# Editing a nanobody against an archaeal ThiN protein, one substitution at a time

The target is phosphomethylpyrimidine kinase / thiamin-phosphate synthase ThiN from Archaea; the sequence here may be one domain of it.

Target sequence: MKVSAFEVASRYVYPSLRRRLVQVLREKGLKQDEIAELLHITQSAVSRYLKKDRGALIDVEQFKDIDEKVKEIAEWVIEERPSEYEIHKSLVKLTLEMLGKGYVCNFHSLIDPTLNPKECNVCLELFS

Starting nanobody: QVQLQESGGGLVQAGGSLRLSCAASGSDFSRNVMGWYRQAPGKQRELLASIYDDDYIYYADSVKDRFTISRDNAKNTVYLQINSLKPEDTAVYYCNSIALDSGNNLVDYWGQGTQVTVSS

A model of the two together, with the target as the first chain:
Amino acid sequence: MKVSAFEVASRYVYPSLRRRLVQVLREKGLKQDEIAELLHITQSAVSRYLKKDRGALIDVEQFKDIDEKVKEIAEWVIEERPSEYEIHKSLVKLTLEMLGKGYVCNFHSLIDPTLNPKECNVCLELFS
Amino acid sequence: QVQLQESGGGLVQAGGSLRLSCAASGSDFSRNVMGWYRQAPGKQRELLASIYDDDYIYYADSVKDRFTISRDNAKNTVYLQINSLKPEDTAVYYCNSIALDSGNNLVDYWGQGTQVTVSS
Repeated sequence: MKVSAFEVASRYVYPSLRRRLVQVLREKGLKQDEIAELLHITQSAVSRYLKKDRGALIDVEQFKDIDEKVKEIAEWVIEERPSEYEIHKSLVKLTLEMLGKGYVCNFHSLIDPTLNPKECNVCLELFS
Repeated sequence: QVQLQESGGGLVQAGGSLRLSCAASGSDFSRNVMGWYRQAPGKQRELLASIYDDDYIYYADSVKDRFTISRDNAKNTVYLQINSLKPEDTAVYYCNSIALDSGNNLVDYWGQGTQVTVSS
């Protein structure tokens, strides 16, 4: 194994969830500067998330249970205007849920050819 | 569906170099892991190198100082520069593409192979 689960989580899973959250907020009619303010990020970061295509990040929409939780986070963000730390906690929890459900294992094996997803149970055991 | 075509193989003397090319068609090349394998007669096919992007490049220990993988997404092409060739490198070299389908399943595509023969 050449790429750890933490590297996959930090470089792909967490950013993919944040991208999906930006997309959901955009679909709800918020402008990019409003999204930036609510999420405590720059407008340029919002723009980059909206430009990023399927090739760089994981398609979160394919996991209906996860996507529904992203939509719930979006509603919570609009209604309660939580802090950067509260949003971060929610996204970390959801990142770990994706790992614990095995949703990321095939992607992990795609970027690390030394990993056998049939033999690896690490995330399933640690985060379920 | 992805179609892969290798080129650049041939006969070369020990110590020489070749540049293998693999042209891909039929899908979004930028979302795939591209790789090079080889298979010598009577041996199992072995992974030599793979590339997802500039940050995720793999080399087998046996070749990591001599082989270099690169990709040009504008040309839908992956390359393998193979230097300091030894007779032991004689094999059929295969291009491979791995992607995730819409159901999160791994899907492999393979080229036809190109022969590399290294004479002493």

All structures and outcomes below are computed, not measured: each binding effect is judged from a predicted complex and how its interface scores.

## 1. Y56D

What happens when Y56, in the nanobody's CDR2, becomes aspartate? (Residues are numbered sequentially along each chain.)

Result: Computed binding goes down sharply, so the starting design remains the current lead. Y56 lies against the target's V3, E7, R11, Y12 and I111, and hydrogen-bonds to E7. For D56 the model gives no reliable placement. A likely reason is that aspartate gives up the broad aromatic ring and brings a negative charge close to E7, which is also acidic.

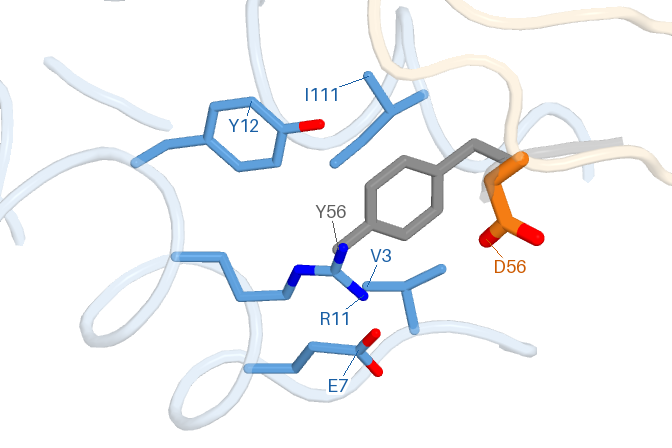
Y56D laid onto the earlier design's pose, with the old side chain in gray, the new one in orange and the target's V3, E7, R11, Y12 and I111 in blue. The close-ups each come from a single predicted structure, whose polar contacts are dashed; the text counts only contacts that most of the models share.

## 2. Y56F

Does the same position tolerate phenylalanine, which keeps the ring and drops only the hydroxyl?

Result: The substitution is disfavored by the calculation, and the lead does not change. Tyrosine's contacts at this spot include a hydrogen bond to the target's E7, and phenylalanine has no hydroxyl with which to form one. That loss probably matters, though the mutant's own pose is too uncertain to show what F56 does instead.

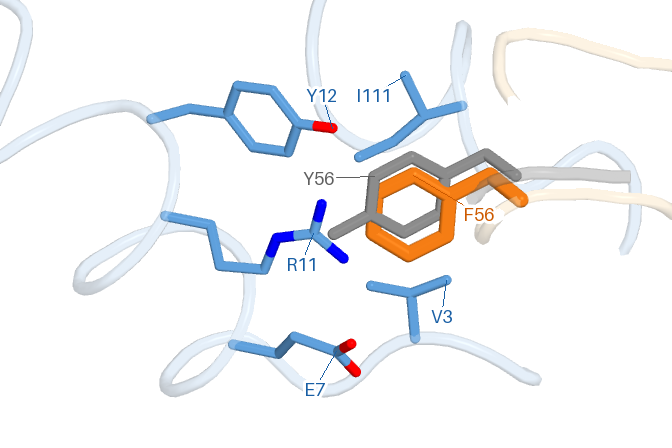
Close-up of Y56F with the target's V3, E7, R11, Y12 and I111.

## 3. D53S

D53 sits in CDR2 and makes only marginal contact with the target's Y12. What if it becomes serine?

Result: Computed binding falls by a large margin, and the current lead stays in place. So slight a contact does not explain so large a drop, and the prediction for S53 is too unsure to supply a reason. The cause is left open.

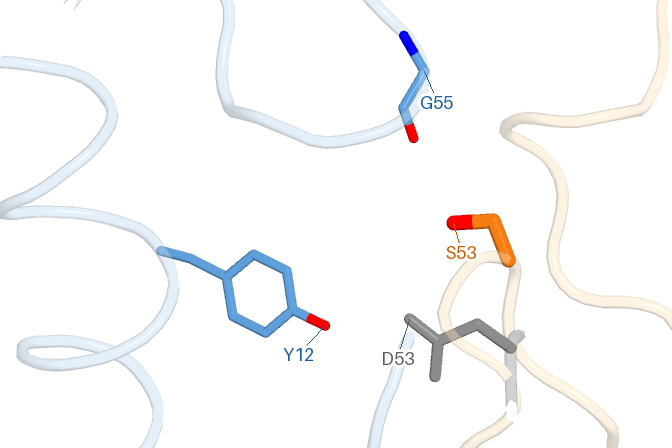
D53S laid onto the earlier design's pose, with the target's Y12 and G55.

## 4. L100W

In CDR3, can L100 be enlarged to tryptophan?

Result: The change is computed to be strongly unfavorable and is not carried forward. L100 nestles against N106 and F107 of the target. Tryptophan is also hydrophobic but much larger, so a plausible reading is that the space beside those residues does not suit its bulk. No dependable pose is available to confirm this.

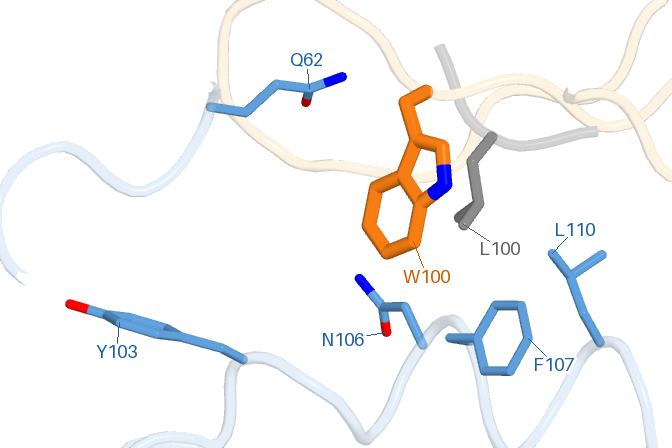
Close-up of L100W with the target's Q62, Y103, N106, F107 and L110.

## 5. L100K

What if L100 becomes lysine, a long side chain with a positive charge?

Result: Computed binding drops steeply, and the lead keeps its leucine. In the lead, this residue touches the target's N106 and F107. Lysine would place a charge where a greasy side chain had been, next to an aromatic residue, which is the likely problem. The model does not settle on a position for K100.

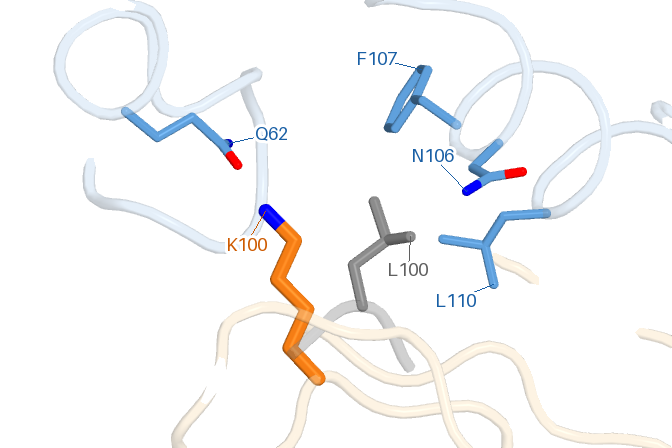
L100K laid onto the earlier design's pose, with the target's Q62, N106, F107 and L110.

## 6. Y52R

Y52, in CDR2, rests on the target's Y12 and I111. Could arginine take its place?

Result: The calculation disfavors this mutant, and the current lead is retained. Arginine is long enough to reach the surface, but it swaps a mostly nonpolar ring for a charged group beside an isoleucine and a tyrosine. That mismatch may explain the loss, although R52 has no trustworthy modelled contacts.

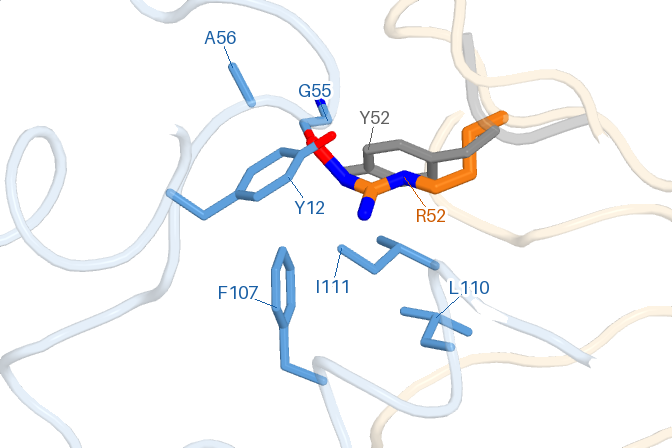
Close-up of Y52R with the target's Y12, G55, A56, F107, L110 and I111.

## 7. I98Y

I98, in CDR3, meets the target's L110. Does a tyrosine work there?

Result: Computed binding goes down, and isoleucine stays in the lead. The original pairing is a compact one between two aliphatic side chains. Tyrosine is larger and carries a polar hydroxyl, and either feature could disturb it. With Y98 placed only tentatively, the calculation cannot say which.

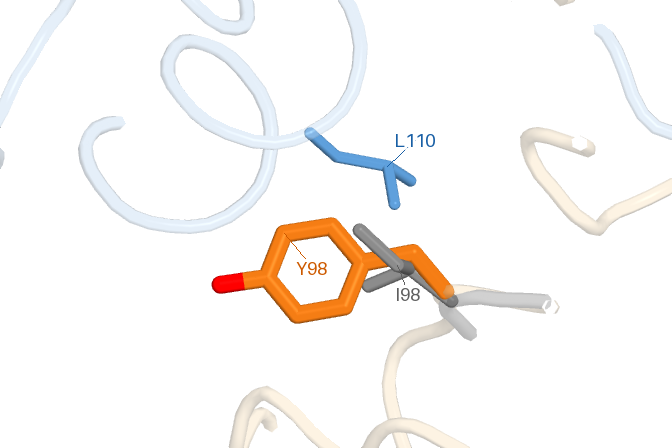
Close-up of I98Y with the target's L110.

## 8. L100F

Back at L100, does phenylalanine, smaller than tryptophan but still aromatic, fit?

Result: This mutant is heavily disfavored by the calculation, so the lead is unchanged. Leucine's neighbors are the target's N106 and F107, and one might expect a second aromatic ring to sit well beside F107. The prediction does not support that. Phenylalanine is bulkier than leucine and more rigid, so shape is the probable issue, but the pose is unclear.

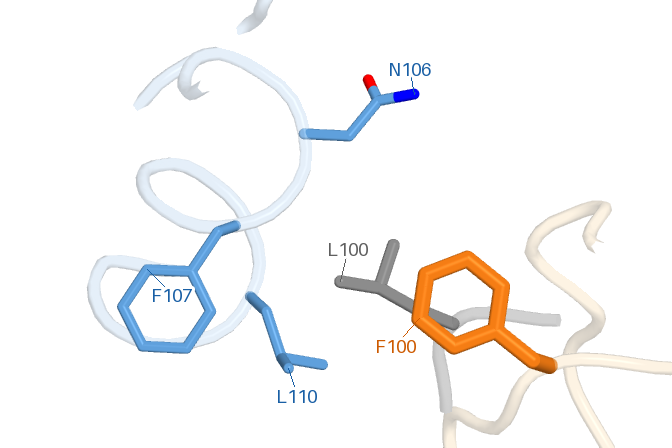
L100F laid onto the earlier design's pose, with the target's N106, F107 and L110.

## 9. S50Q

S50, at the start of CDR2, just grazes the target's P113. What does a longer, uncharged glutamine do?

Result: The substitution is computed to be unfavorable, and serine is kept. There was little contact to lose, so the added length is the likelier trouble, perhaps by crowding the area near P113. The uncertain placement of Q50 leaves this as a guess.

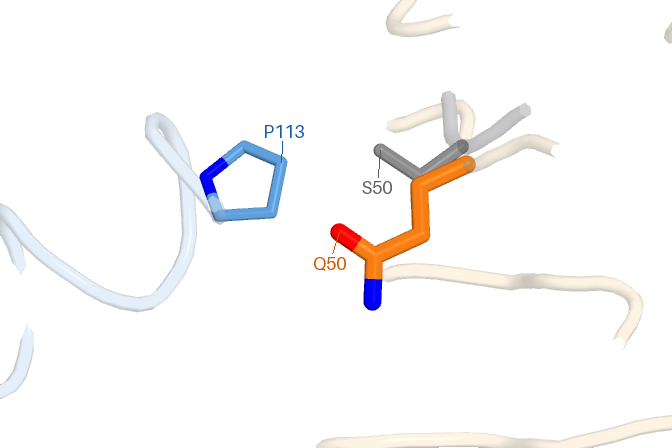
Close-up of S50Q with the target's P113.

## 10. Y58I

Y58, also in CDR2, spans the target's K2, P113 and T114. Can isoleucine cover the same ground?

Result: Computed binding declines, and the current lead holds. Isoleucine is hydrophobic but smaller and without a ring, so it probably covers less of this patch than tyrosine does. How I58 would actually sit is not resolved by the model.

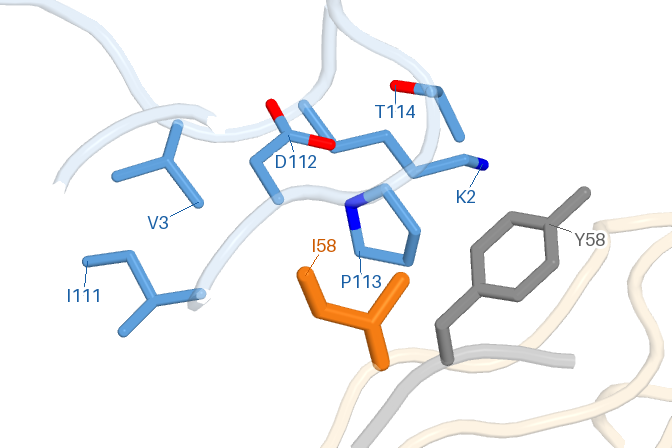
Close-up of Y58I with the target's K2, V3, I111, D112, P113 and T114.

## 11. N104Y

N104, in CDR3, touches the target's F63. Its side chain hydrogen-bonds to the backbone of Y103, and its own backbone hydrogen-bonds to N106. What follows if it becomes tyrosine?

Result: The calculation disfavors the mutant, which is set aside. Tyrosine lacks asparagine's compact amide, so the side-chain bond to Y103 is the interaction most obviously at risk. The bond to N106 does not depend on the side chain's identity in the same direct way, but no firm pose shows whether it survives.

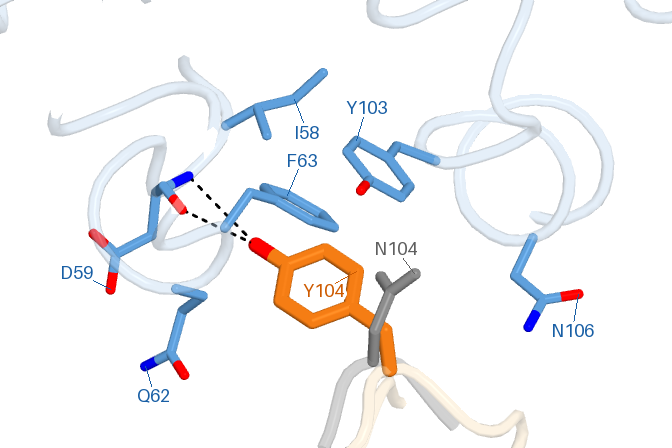
Close-up of N104Y with the target's I58, D59, Q62, F63, Y103 and N106.

## 12. L100G

What if the side chain at L100 is removed altogether, leaving glycine?

Result: Computed binding goes down by a wide margin, and the lead keeps L100. Glycine has nothing with which to replace leucine's contacts to the target's N106 and F107, which is the simplest explanation. The mutant's interface is not confidently predicted.

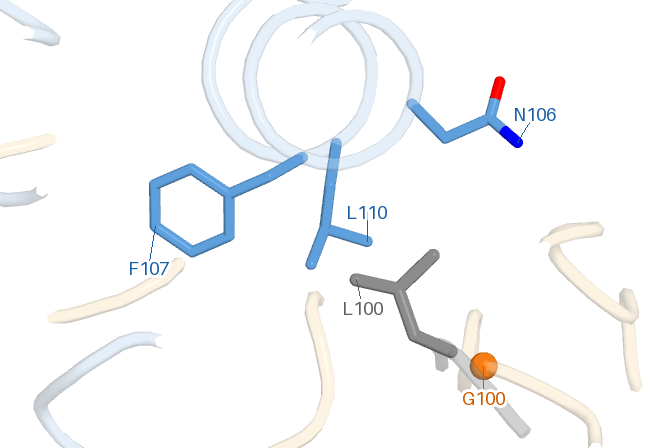
L100G laid onto the earlier design's pose, with the target's N106, F107 and L110.

## 13. S50K

Can S50, beside the target's P113, become lysine?

Result: A large loss in computed binding follows, and serine remains in the lead. Lysine is long, like glutamine, and also charged. Its length, its charge or both may suit this spot poorly next to a proline; the model offers no reliable contacts for K50 to decide between them.

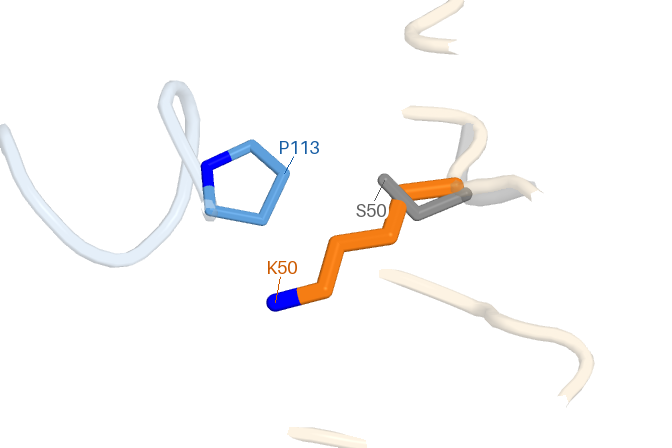
S50K laid onto the earlier design's pose, with the target's P113.

## 14. D53G

At D53, with its marginal contact to the target's Y12, what does glycine do?

Result: Computed binding goes up, and the D53G mutant becomes the current lead. The contacts do not account for the gain: G53 has no lasting contact with the target, and neighboring Y52 loses its contact with Y12. Removing the negative charge cannot be the whole story, since serine removes it too and fares much worse. Glycine's extra backbone flexibility may help the loop settle, but that is an inference.

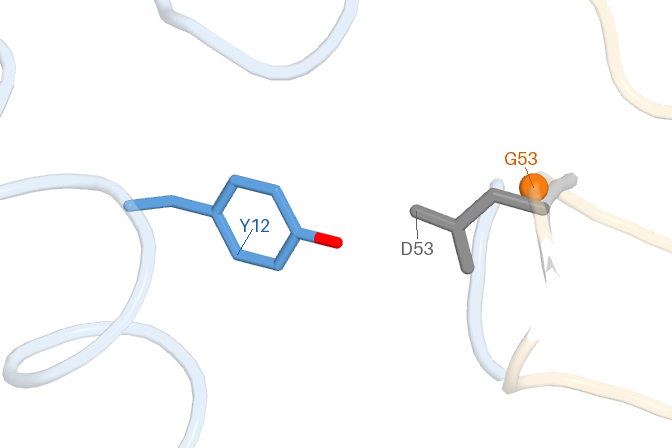
Close-up of D53G with the target's Y12.

## 15. V33N

With D53G in place, what happens when V33, in CDR1, becomes asparagine?

Result: The substitution is favored by the calculation, and the mutant carrying both changes becomes the current lead. V33 lies against the target's L110. N33 keeps that contact and adds a side-chain hydrogen bond to the backbone of L110, a plausible source of the gain. Nearby, Y52 picks up contact with L110 while L106 in CDR3 loses its own.

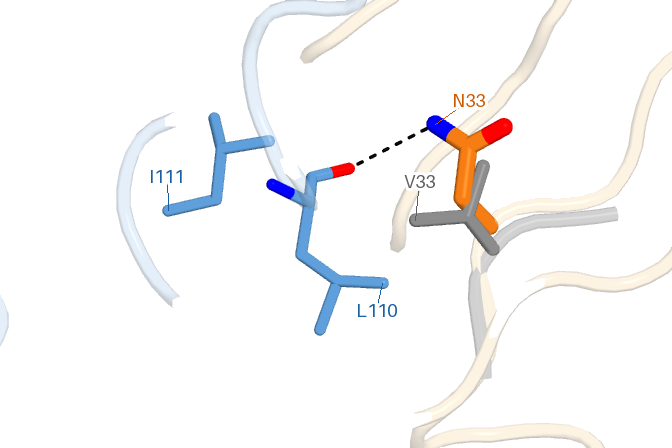
Close-up of V33N with the target's L110 and I111.

## The final design

The best design carries D53G and V33N. It is computed to be far better than the starting nanobody, with a predicted interface of moderate confidence.

Final nanobody: QVQLQESGGGLVQAGGSLRLSCAASGSDFSRNNMGWYRQAPGKQRELLASIYGDDYIYYADSVKDRFTISRDNAKNTVYLQINSLKPEDTAVYYCNSIALDSGNNLVDYWGQGTQVTVSS

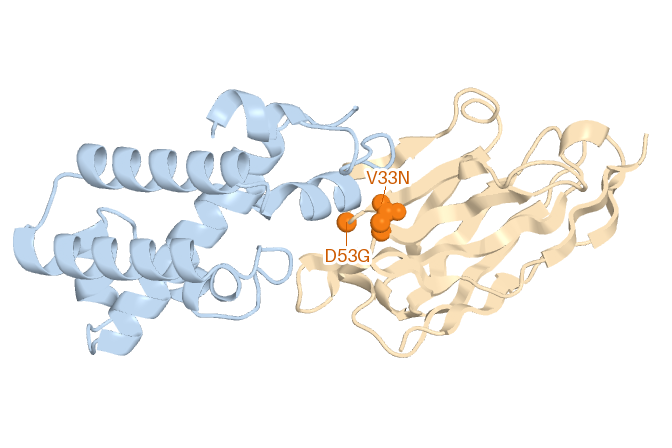
The whole final complex, with the target in pale blue, the binder in pale orange and the side chains that differ from the start as orange spheres.

## What this target wants from a binder

The predictions favor a tyrosine at binder position 56, where both its ring and its hydroxyl seem to count: in the final model it reaches V3, E7, R11, Y12 and I111 and hydrogen-bonds to E7 and R11. Nearby, D55 forms a salt bridge with R11. Tyrosines are also preferred at 52 and 58 over the single alternative tried at each, arginine and isoleucine.

In CDR3, position 100 calls for leucine. Larger aromatics, a charged lysine and a bare glycine are all computed to be much worse, which points to a medium-sized aliphatic side chain beside N106 and F107. Isoleucine at 98 and asparagine at 104 each outperform the tyrosine tested in their place.

Asparagine at 33 suits the edge of L110, pairing side-chain contact with a hydrogen bond to the backbone. At 50, small serine is preferred to longer glutamine or lysine. At 53, glycine is favored over aspartate, and serine is strongly disfavored, so being small and uncharged is not enough there; the reason remains uncertain.

Overall, the predictions advise against putting bulk or charge where a compact side chain already fits, and against giving up a tyrosine that spans several target residues. They also suggest that a position with little direct contact can still matter.